# Shaping a minibinder against a thioredoxin domain

The binder covered a patch of exposed hydrophobic side chains, edged by acidic ones, on a thioredoxin domain-containing protein from Paenibacillus. All structures and binding outcomes here were computed rather than measured.

Target sequence: MHSKLDRIFRAKAGDRDELLQNYSVGDLFPSEPIVLEGEERFLFCFISLYCLDCVDLLPHLNKMSELFSGEFILFTDASHEENMEIADHFGYKFTLISCTKEELAMKYRVYLTPFIYVLDSNSVVIAAHNVQNEAELMRLLKSLSLLKPLTTAEAGGSS

Starting binder, 64 residues: NAEFIKSQMAKNAKELTDEEFLELIREFYKAKGYEKIASFFSDEELLEIVDNYLKKRGLERKKQ

Structure prediction before any mutation:
Amino acid sequence: MHSKLDRIFRAKAGDRDELLQNYSVGDLFPSEPIVLEGEERFLFCFISLYCLDCVDLLPHLNKMSELFSGEFILFTDASHEENMEIADHFGYKFTLISCTKEELAMKYRVYLTPFIYVLDSNSVVIAAHNVQNEAELMRLLKSLSLLKPLTTAEAGGSS
Amino acid sequence: NAEFIKSQMAKNAKELTDEEFLELIREFYKAKGYEKIASFFSDEELLEIVDNYLKKRGLERKKQ
């Protein structure tokens, strides 16, 4: 009896603990205003420039976006102007969104960076993972069969 | 060399001064070719980046 009451009271007083949970597989993700069209899969990658592991990931994102079977979108806590400078530096061609730290936590439920969500075209979460580096991200995408299949580009070597 | 610089920050977290951390993190950005990105940050913000890195490893800077 008391353990059930503890769960009830903990749920009300534990909203802070609930805020530390990412969206789970099967959840509807708040992707607005991004339009999820033209692809079956969308990778939302979240980084913070206050996260040194995220900085290490930056030079790899172009290649990752090309290999991902779908559309790649990068979210950062940099300003719009800083994002333009980053995109120019690395030659990014994918969508790059500026968001606040509050939006990361409250809207997207991202508490550790780098973080990825994979969505279907209905904005349903297919995968949600914290990743520490390029190798871990690559391994994750391979394990979920989210890399482009063997194509002429892949069969013809690196491009 | 960027990995070496990061390892030195973690290894010597209790011994380095704030100025020495700033030198190391700026050398990290320089080694990566990211000096422009480093320019987004004040010294205090760069030290916050160091603190975030160390905290993930269960470490803290020596405080004064």
């Amino acid at each position: 009896m008391h353990s059930k009451l503890d769960r009830i009271f903990r749920a009300k007083a534990g909203d802070r603990d609930e805020l530390l949970q990412n969206y789970s597989v099967g959840d509807l993700f708040p992707s607005e205003p991004i339009v999820l069209e033209g692809e079956e899969r969308f990778l939302f990658c979240f980084i913070s420039l206050y996260c040194l592991d995220c900085v290490d990931l930056l030079p790899h994102l172009n290649k990752m976006s090309e290999l991902f079977s779908g559309e790649f979108i990068l979210f950062t806590d940099a300003s719009h102007e800083e994002n333009m400078e980053i995109a120019d530096h690395f030659g990014y061609k994918f969508t790059l969104i500026s968001c606040t730290k509050e939006e990361l936590a409250m809207k997207y439920r991202v508490y550790l960076t780098p973080f990825i969500y994979v969505l279907d075209s209905n904005s349903v979460v297919i995968a949600a993972h914290n990743v520490q580096n390029e190798a871990e991200l690559m391994r994750l995408l391979k394990s979920l069969s989210l890399l482009k299949p063997l194509t002429t580009a892949e069969a013809g070597g690196s491009s | 060399n960027a990995e070496f610089i990061k390892s030195q920050m973690a290894k010597n977290a209790k011994e380095l001064t704030d100025e020495e951390f700033l030198e190391l993190i700026r050398e990290f950005y320089k080694a990566k070719g990211y000096e422009k990105i480093a320019s987004f940050f004040s010294d205090e913000e760069l030290l916050e980046i160091v603190d975030n890195y160390l905290k993930k490893r269960g470490l803290e800077r020596k405080k004064q």

Target L49, Y50, L52 and V55 formed the middle of the patch. D53 and D56 lay along one edge, and a helix bearing E82, E85, I86, H89 and F90 along another. Each mutant was built on, and compared with, the best design so far, the incumbent.

## Helix 3 and the following turn

For this binder, I to M at position 37 with F to W at position 40 was predicted to help binding. M37 lay against target V55 instead of I86 and F90. W40 kept the old contacts with target L49, E82, E85 and I86, perhaps covering them better with its larger ring. Binder K36 also gained a salt bridge to target E85. Both mutations were carried forward, their contributions unseparated.

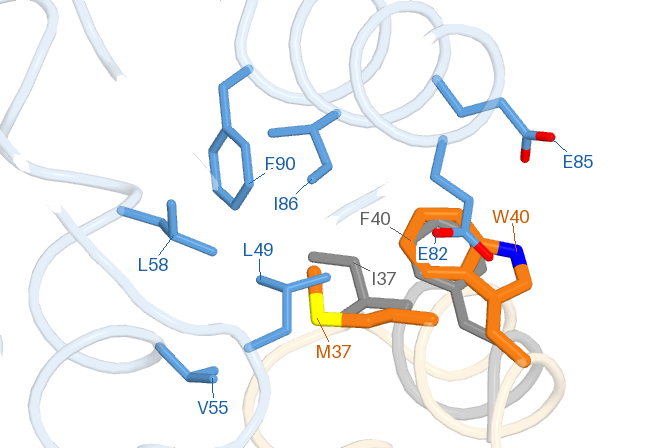
I to M at position 37 and F to W at position 40 near target L49, V55, E85 and I86, with old side chains gray, new ones orange and target residues blue. Only one of the repeated predictions is pictured each time, with dashes for its possible hydrogen bonds; the discussion ignores those that don't recur across predictions.

With F to Y at position 41 and E to D at position 45, the predicted verdict was no change. Y41 traded packing on target L49 for a hydrogen bond to its backbone, while the shorter D45 lost its hydrogen bond to target Y50. Gain and loss may have cancelled, and the incumbent stayed.

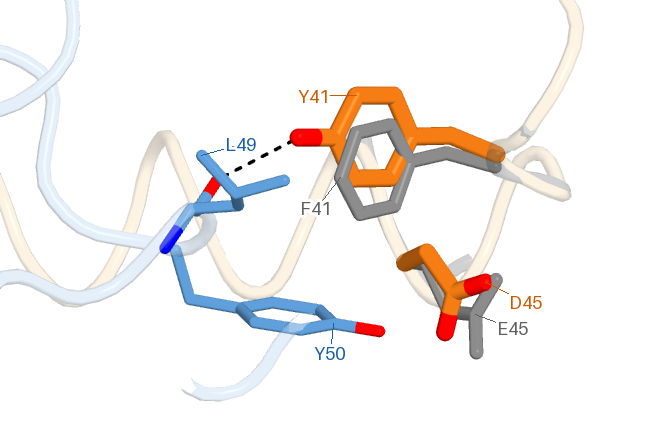
F to Y at position 41 and E to D at position 45 beside target L49 and Y50.

## Helix 2 and target D56

Under F to Y at position 28, predicted affinity went up. The ring still rested on target L52 and V55, and its new hydroxyl hydrogen-bonded to D56. Tyrosine apparently suited this boundary between hydrophobic and acidic surface, and the mutant became the incumbent.

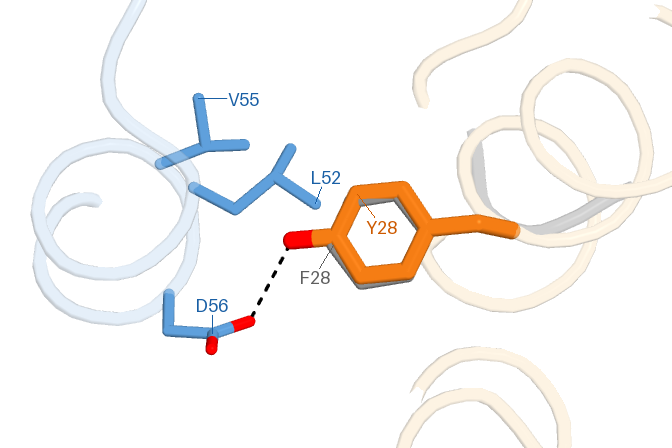
F to Y at position 28 beside target L52, V55 and D56.

When Y to V at position 29 and K to R at position 32 were introduced, modelled binding was greatly weakened. Y29 had only grazed target L49, L52 and V55, and valine made no lasting contact. R32 preserved the salt bridge to target D56. These small shifts did not explain the loss, and the pair was dropped.

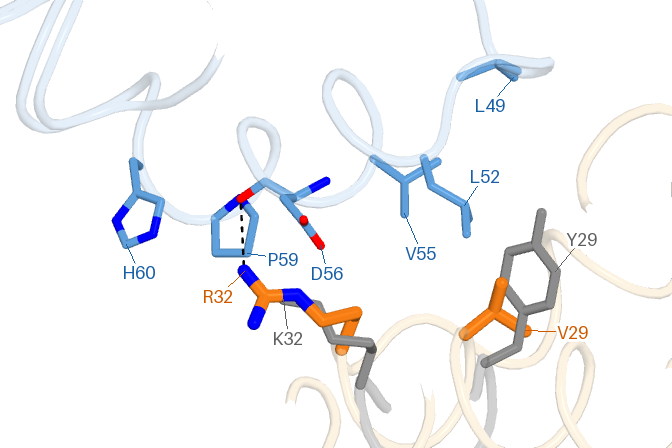
Y to V at position 29 and K to R at position 32 near target L52, V55 and D56.

## The hydrophobic patch and its acidic edges

E to Y at position 3 with W to R at position 40 was predicted to hinder binding severely. Y3 removed a like charge near target D56 but made no stable contact. R40 formed salt bridges with target E82 and E85 while giving up L49 and I86. Charge pairing probably could not replace hydrophobic cover, though neither mutation was tested alone.

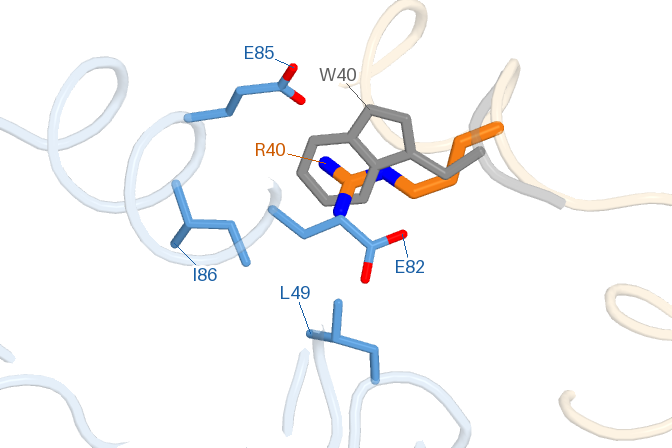
W to R at position 40 among target L49, E82, E85 and I86.

For K to Y at position 36, the computed verdict was no change. The salt bridge to target E85 gave way to ring packing on E85 and H89, seemingly an even exchange. K36 stayed.

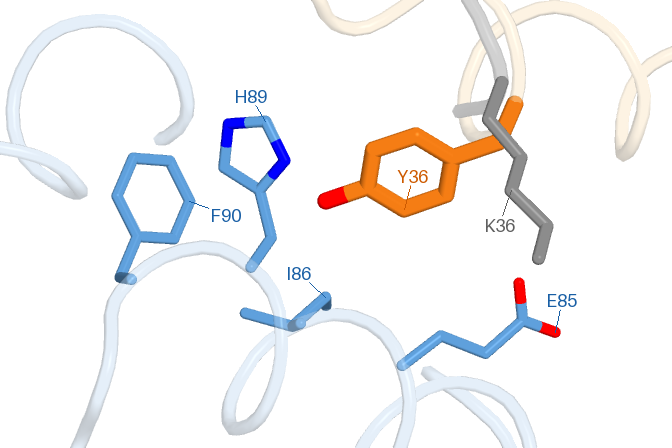
K to Y at position 36 beside target E85 and H89.

Under K to R at position 32 and M to V at position 37, predicted affinity fell sharply. R32 kept its salt bridge and added a hydrogen bond to the backbone of target D56. The shorter V37 lost methionine's light contacts with target V55, L58 and I86, and binder Y28 slipped off V55. Arginine had now featured in two rejected pairs, but either partner could have been responsible.

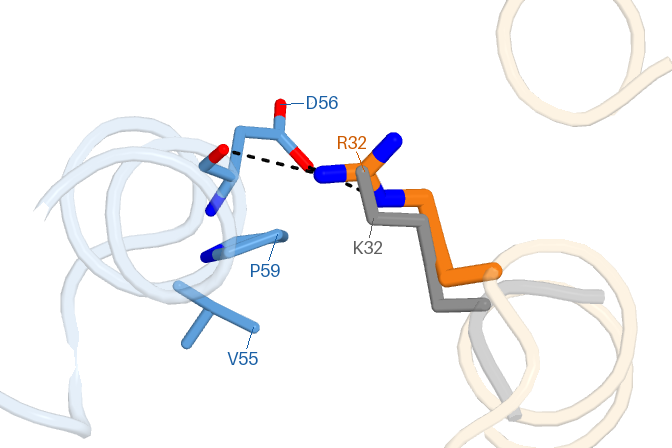
K to R at position 32 near target V55, D56 and P59.

When K to Y at position 36 was combined with N to M at position 52, modelled binding was essentially unchanged. Y36 again lay on target E85 and H89. M52 replaced a hydrogen bond to the backbone of target Y50 with packing on that residue, so the bond appeared replaceable. Neither mutation was kept.

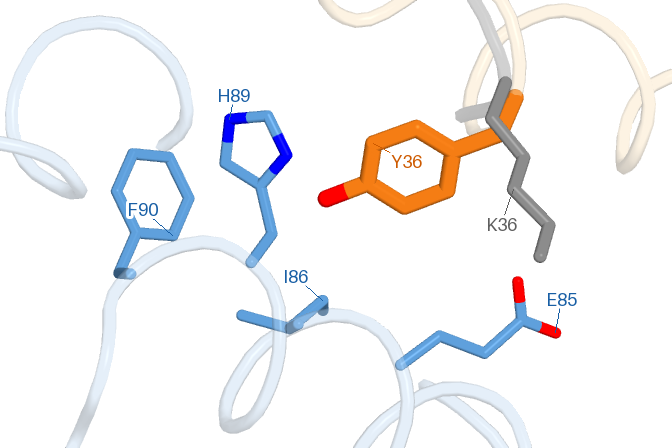
K to Y at position 36 near target E85, I86 and H89.

K to Q at position 6 with N to R at position 52 was predicted to hinder binding greatly. The mutant could not be placed reliably on the target, leaving its contacts unknown. K6 had touched target L52 and formed a salt bridge with D56, which neutral glutamine could not do. That loss, the bulky arginine, or both may have mattered.

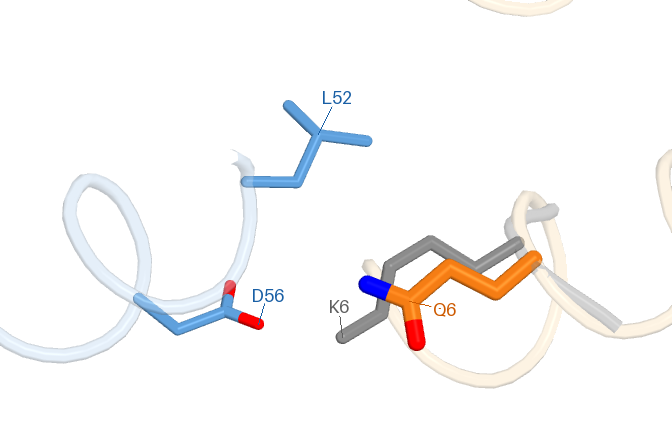
K to Q at position 6 near target L52 and D56, with the mutant laid onto the earlier design's pose.

With Y to M at position 34 and W to Y at position 40, the predicted verdict was major impairment. M34 retained target V55 but lost H89 and F90. Y40 merely brushed target E85, where tryptophan had spanned L49 to I86. Together they left that target helix less covered, a likely cause, and the incumbent stood.

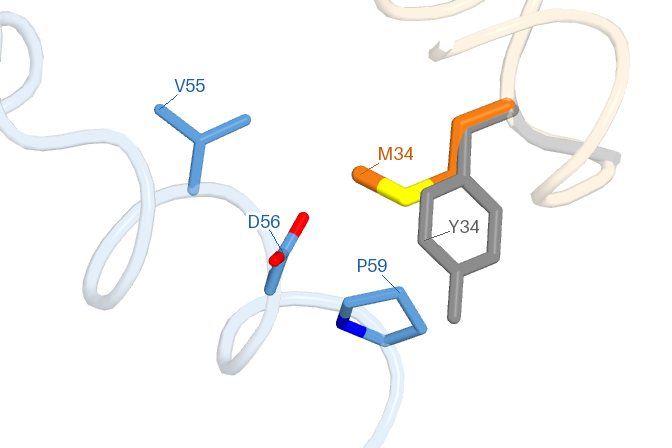
Y to M at position 34 near target V55, D56 and P59, with the old binder laid onto the new pose.

## Around target Y50, L52 and D56

Under K to M at position 32 and E to D at position 48, predicted affinity held steady. M32 exchanged the salt bridge to target D56 for packing on V55 and P59, while D48 no longer reached target Y50. New hydrogen bonds, from binder G33 to target H89 and binder Y34 to the E85 backbone, may have compensated. The pair was not kept.

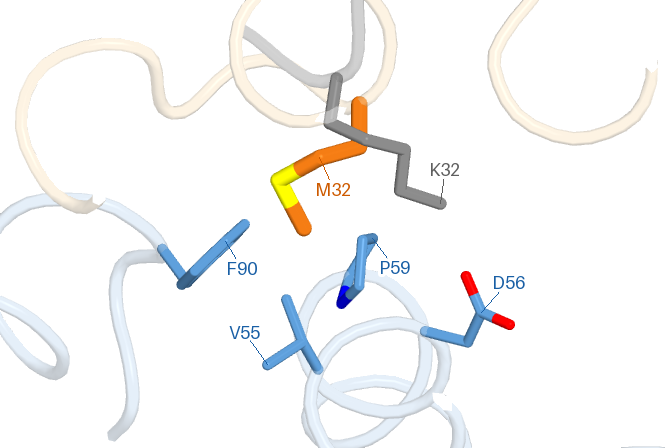
K to M at position 32 near target V55, D56 and P59.

When Y to F at position 53 was introduced, modelled binding stayed about the same. Either ring lay against target L52, suggesting that the hydroxyl contributed little. Y53 remained.

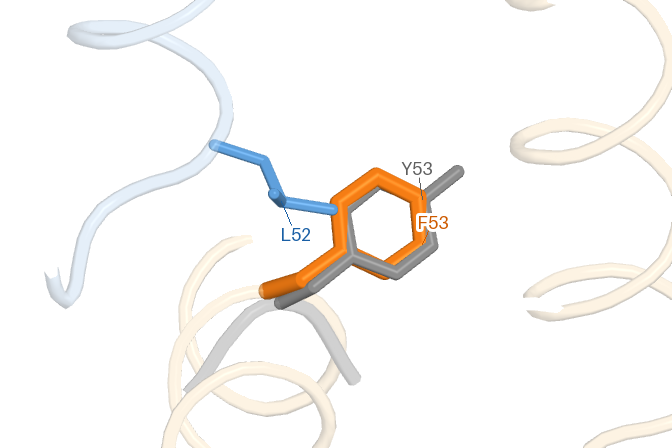
Y to F at position 53 beside target L52.

A to E at position 10 with E to Q at position 45 was predicted to help binding. Position 10 had no persistent target contact before or after. Q45 kept glutamate's packing and hydrogen bond with target Y50, and binder K56 gained a hydrogen bond to target Q132. The contacts did not reveal which mutation mattered, and both entered the incumbent.

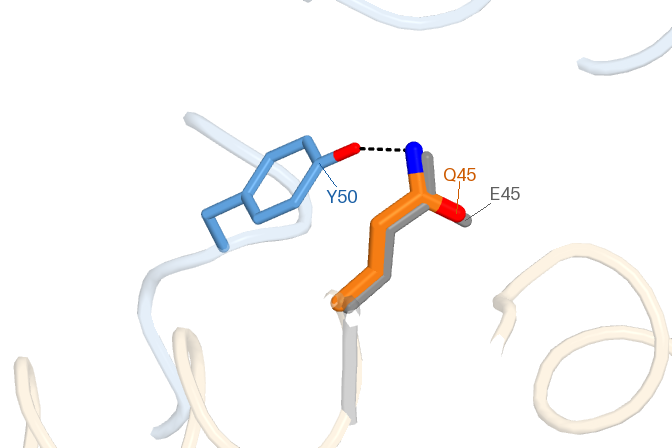
E to Q at position 45 beside target Y50.

For Y to E at position 28 with R to P at position 57, the computed verdict was severe impairment. E28 abandoned target L52 and V55 and put a negative charge beside D56. P57 lost the salt bridge to target D53 and may have distorted helix 4, since binder K56 also let go of target T113 and Q132. Either mutation could have been costly.

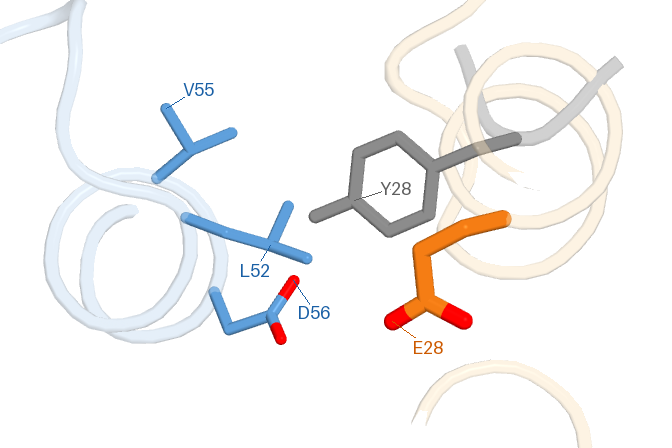
Y to E at position 28 beside target L52, V55 and D56.

Under Y to F at position 28 and K to A at position 36, predicted affinity went down. F28 kept its packing but lost the hydrogen bond to target D56, undoing the earlier gain. A36 lost the salt bridge to target E85 and, unlike tyrosine, offered nothing in exchange. The incumbent stayed.

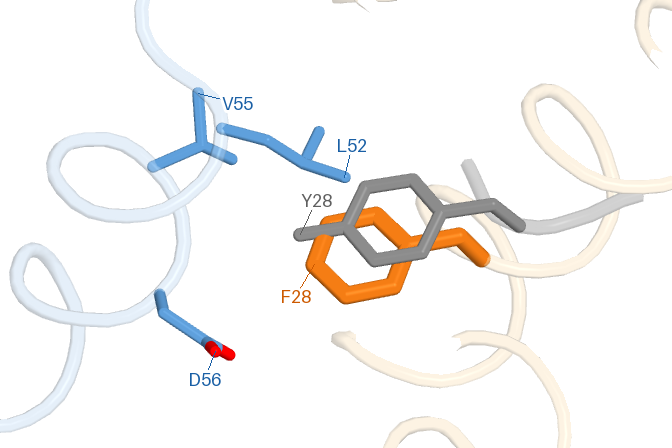
Y to F at position 28 beside target L52, V55 and D56.

When N to R at position 52 and R to K at position 61 were introduced, modelled binding was weakened. R52 traded the hydrogen bond to the target Y50 backbone for packing, as methionine had, but also brought positive charge near target K101. Repulsion was the likelier cause, since neither residue at position 61 held onto the target. The pair was dropped.

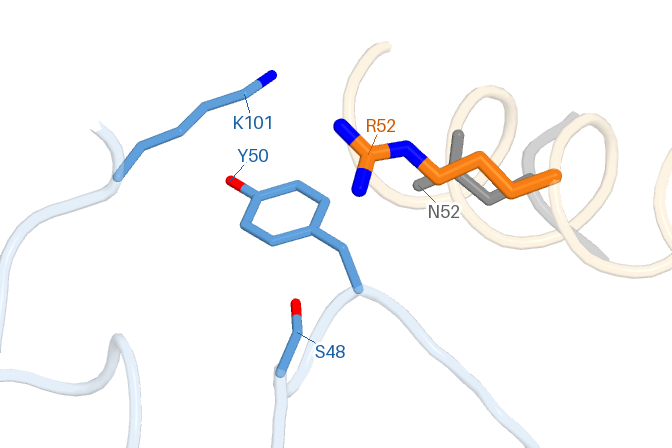
N to R at position 52 near target S48, Y50 and K101.

## The interface as a whole

The best design carried E10, Y28, M37, W40 and Q45. It had a confidently modelled interface and was predicted to bind far better than the start.

Final binder: NAEFIKSQMEKNAKELTDEEFLELIREYYKAKGYEKMASWFSDEQLLEIVDNYLKKRGLERKKQ

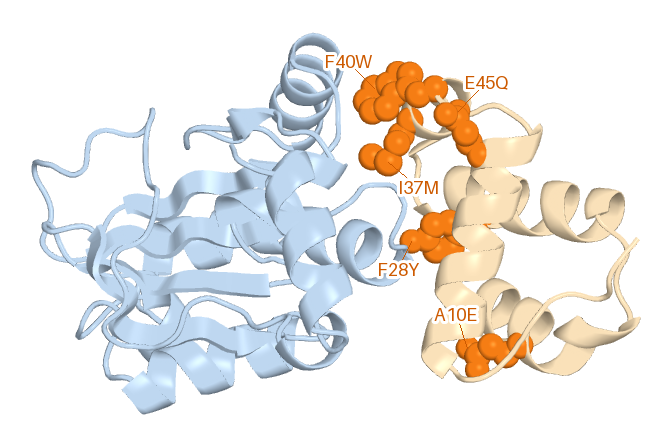
The final complex, with the target pale blue, the binder pale orange and side chains that differ from the start as orange spheres.

The predictions favored broad hydrophobic cover with polar groups at its edges. The clearest preference was binder Y28, with its ring on target L52 and V55 and its hydroxyl at D56. Evidence from paired mutations supported W40 across target L49 and I86, Y34 on V55 and F90, and M37 near V55. Binder F41, I49 and an aromatic ring at 53 covered target Y50 and L52, with Q45 hydrogen-bonding to Y50.

At the acidic rim, the favored design placed binder K6 and K32 by target D56, K56 and R57 by D53, and K36 by E85, although packing could stand in at 32 and 36. The predictions argued, mostly through paired mutations, against an acid at 28, arginine at 32 or 52, proline at 57, shrinking positions 29, 36 or 37, and replacing Y34 or W40 with residues that covered less of the target.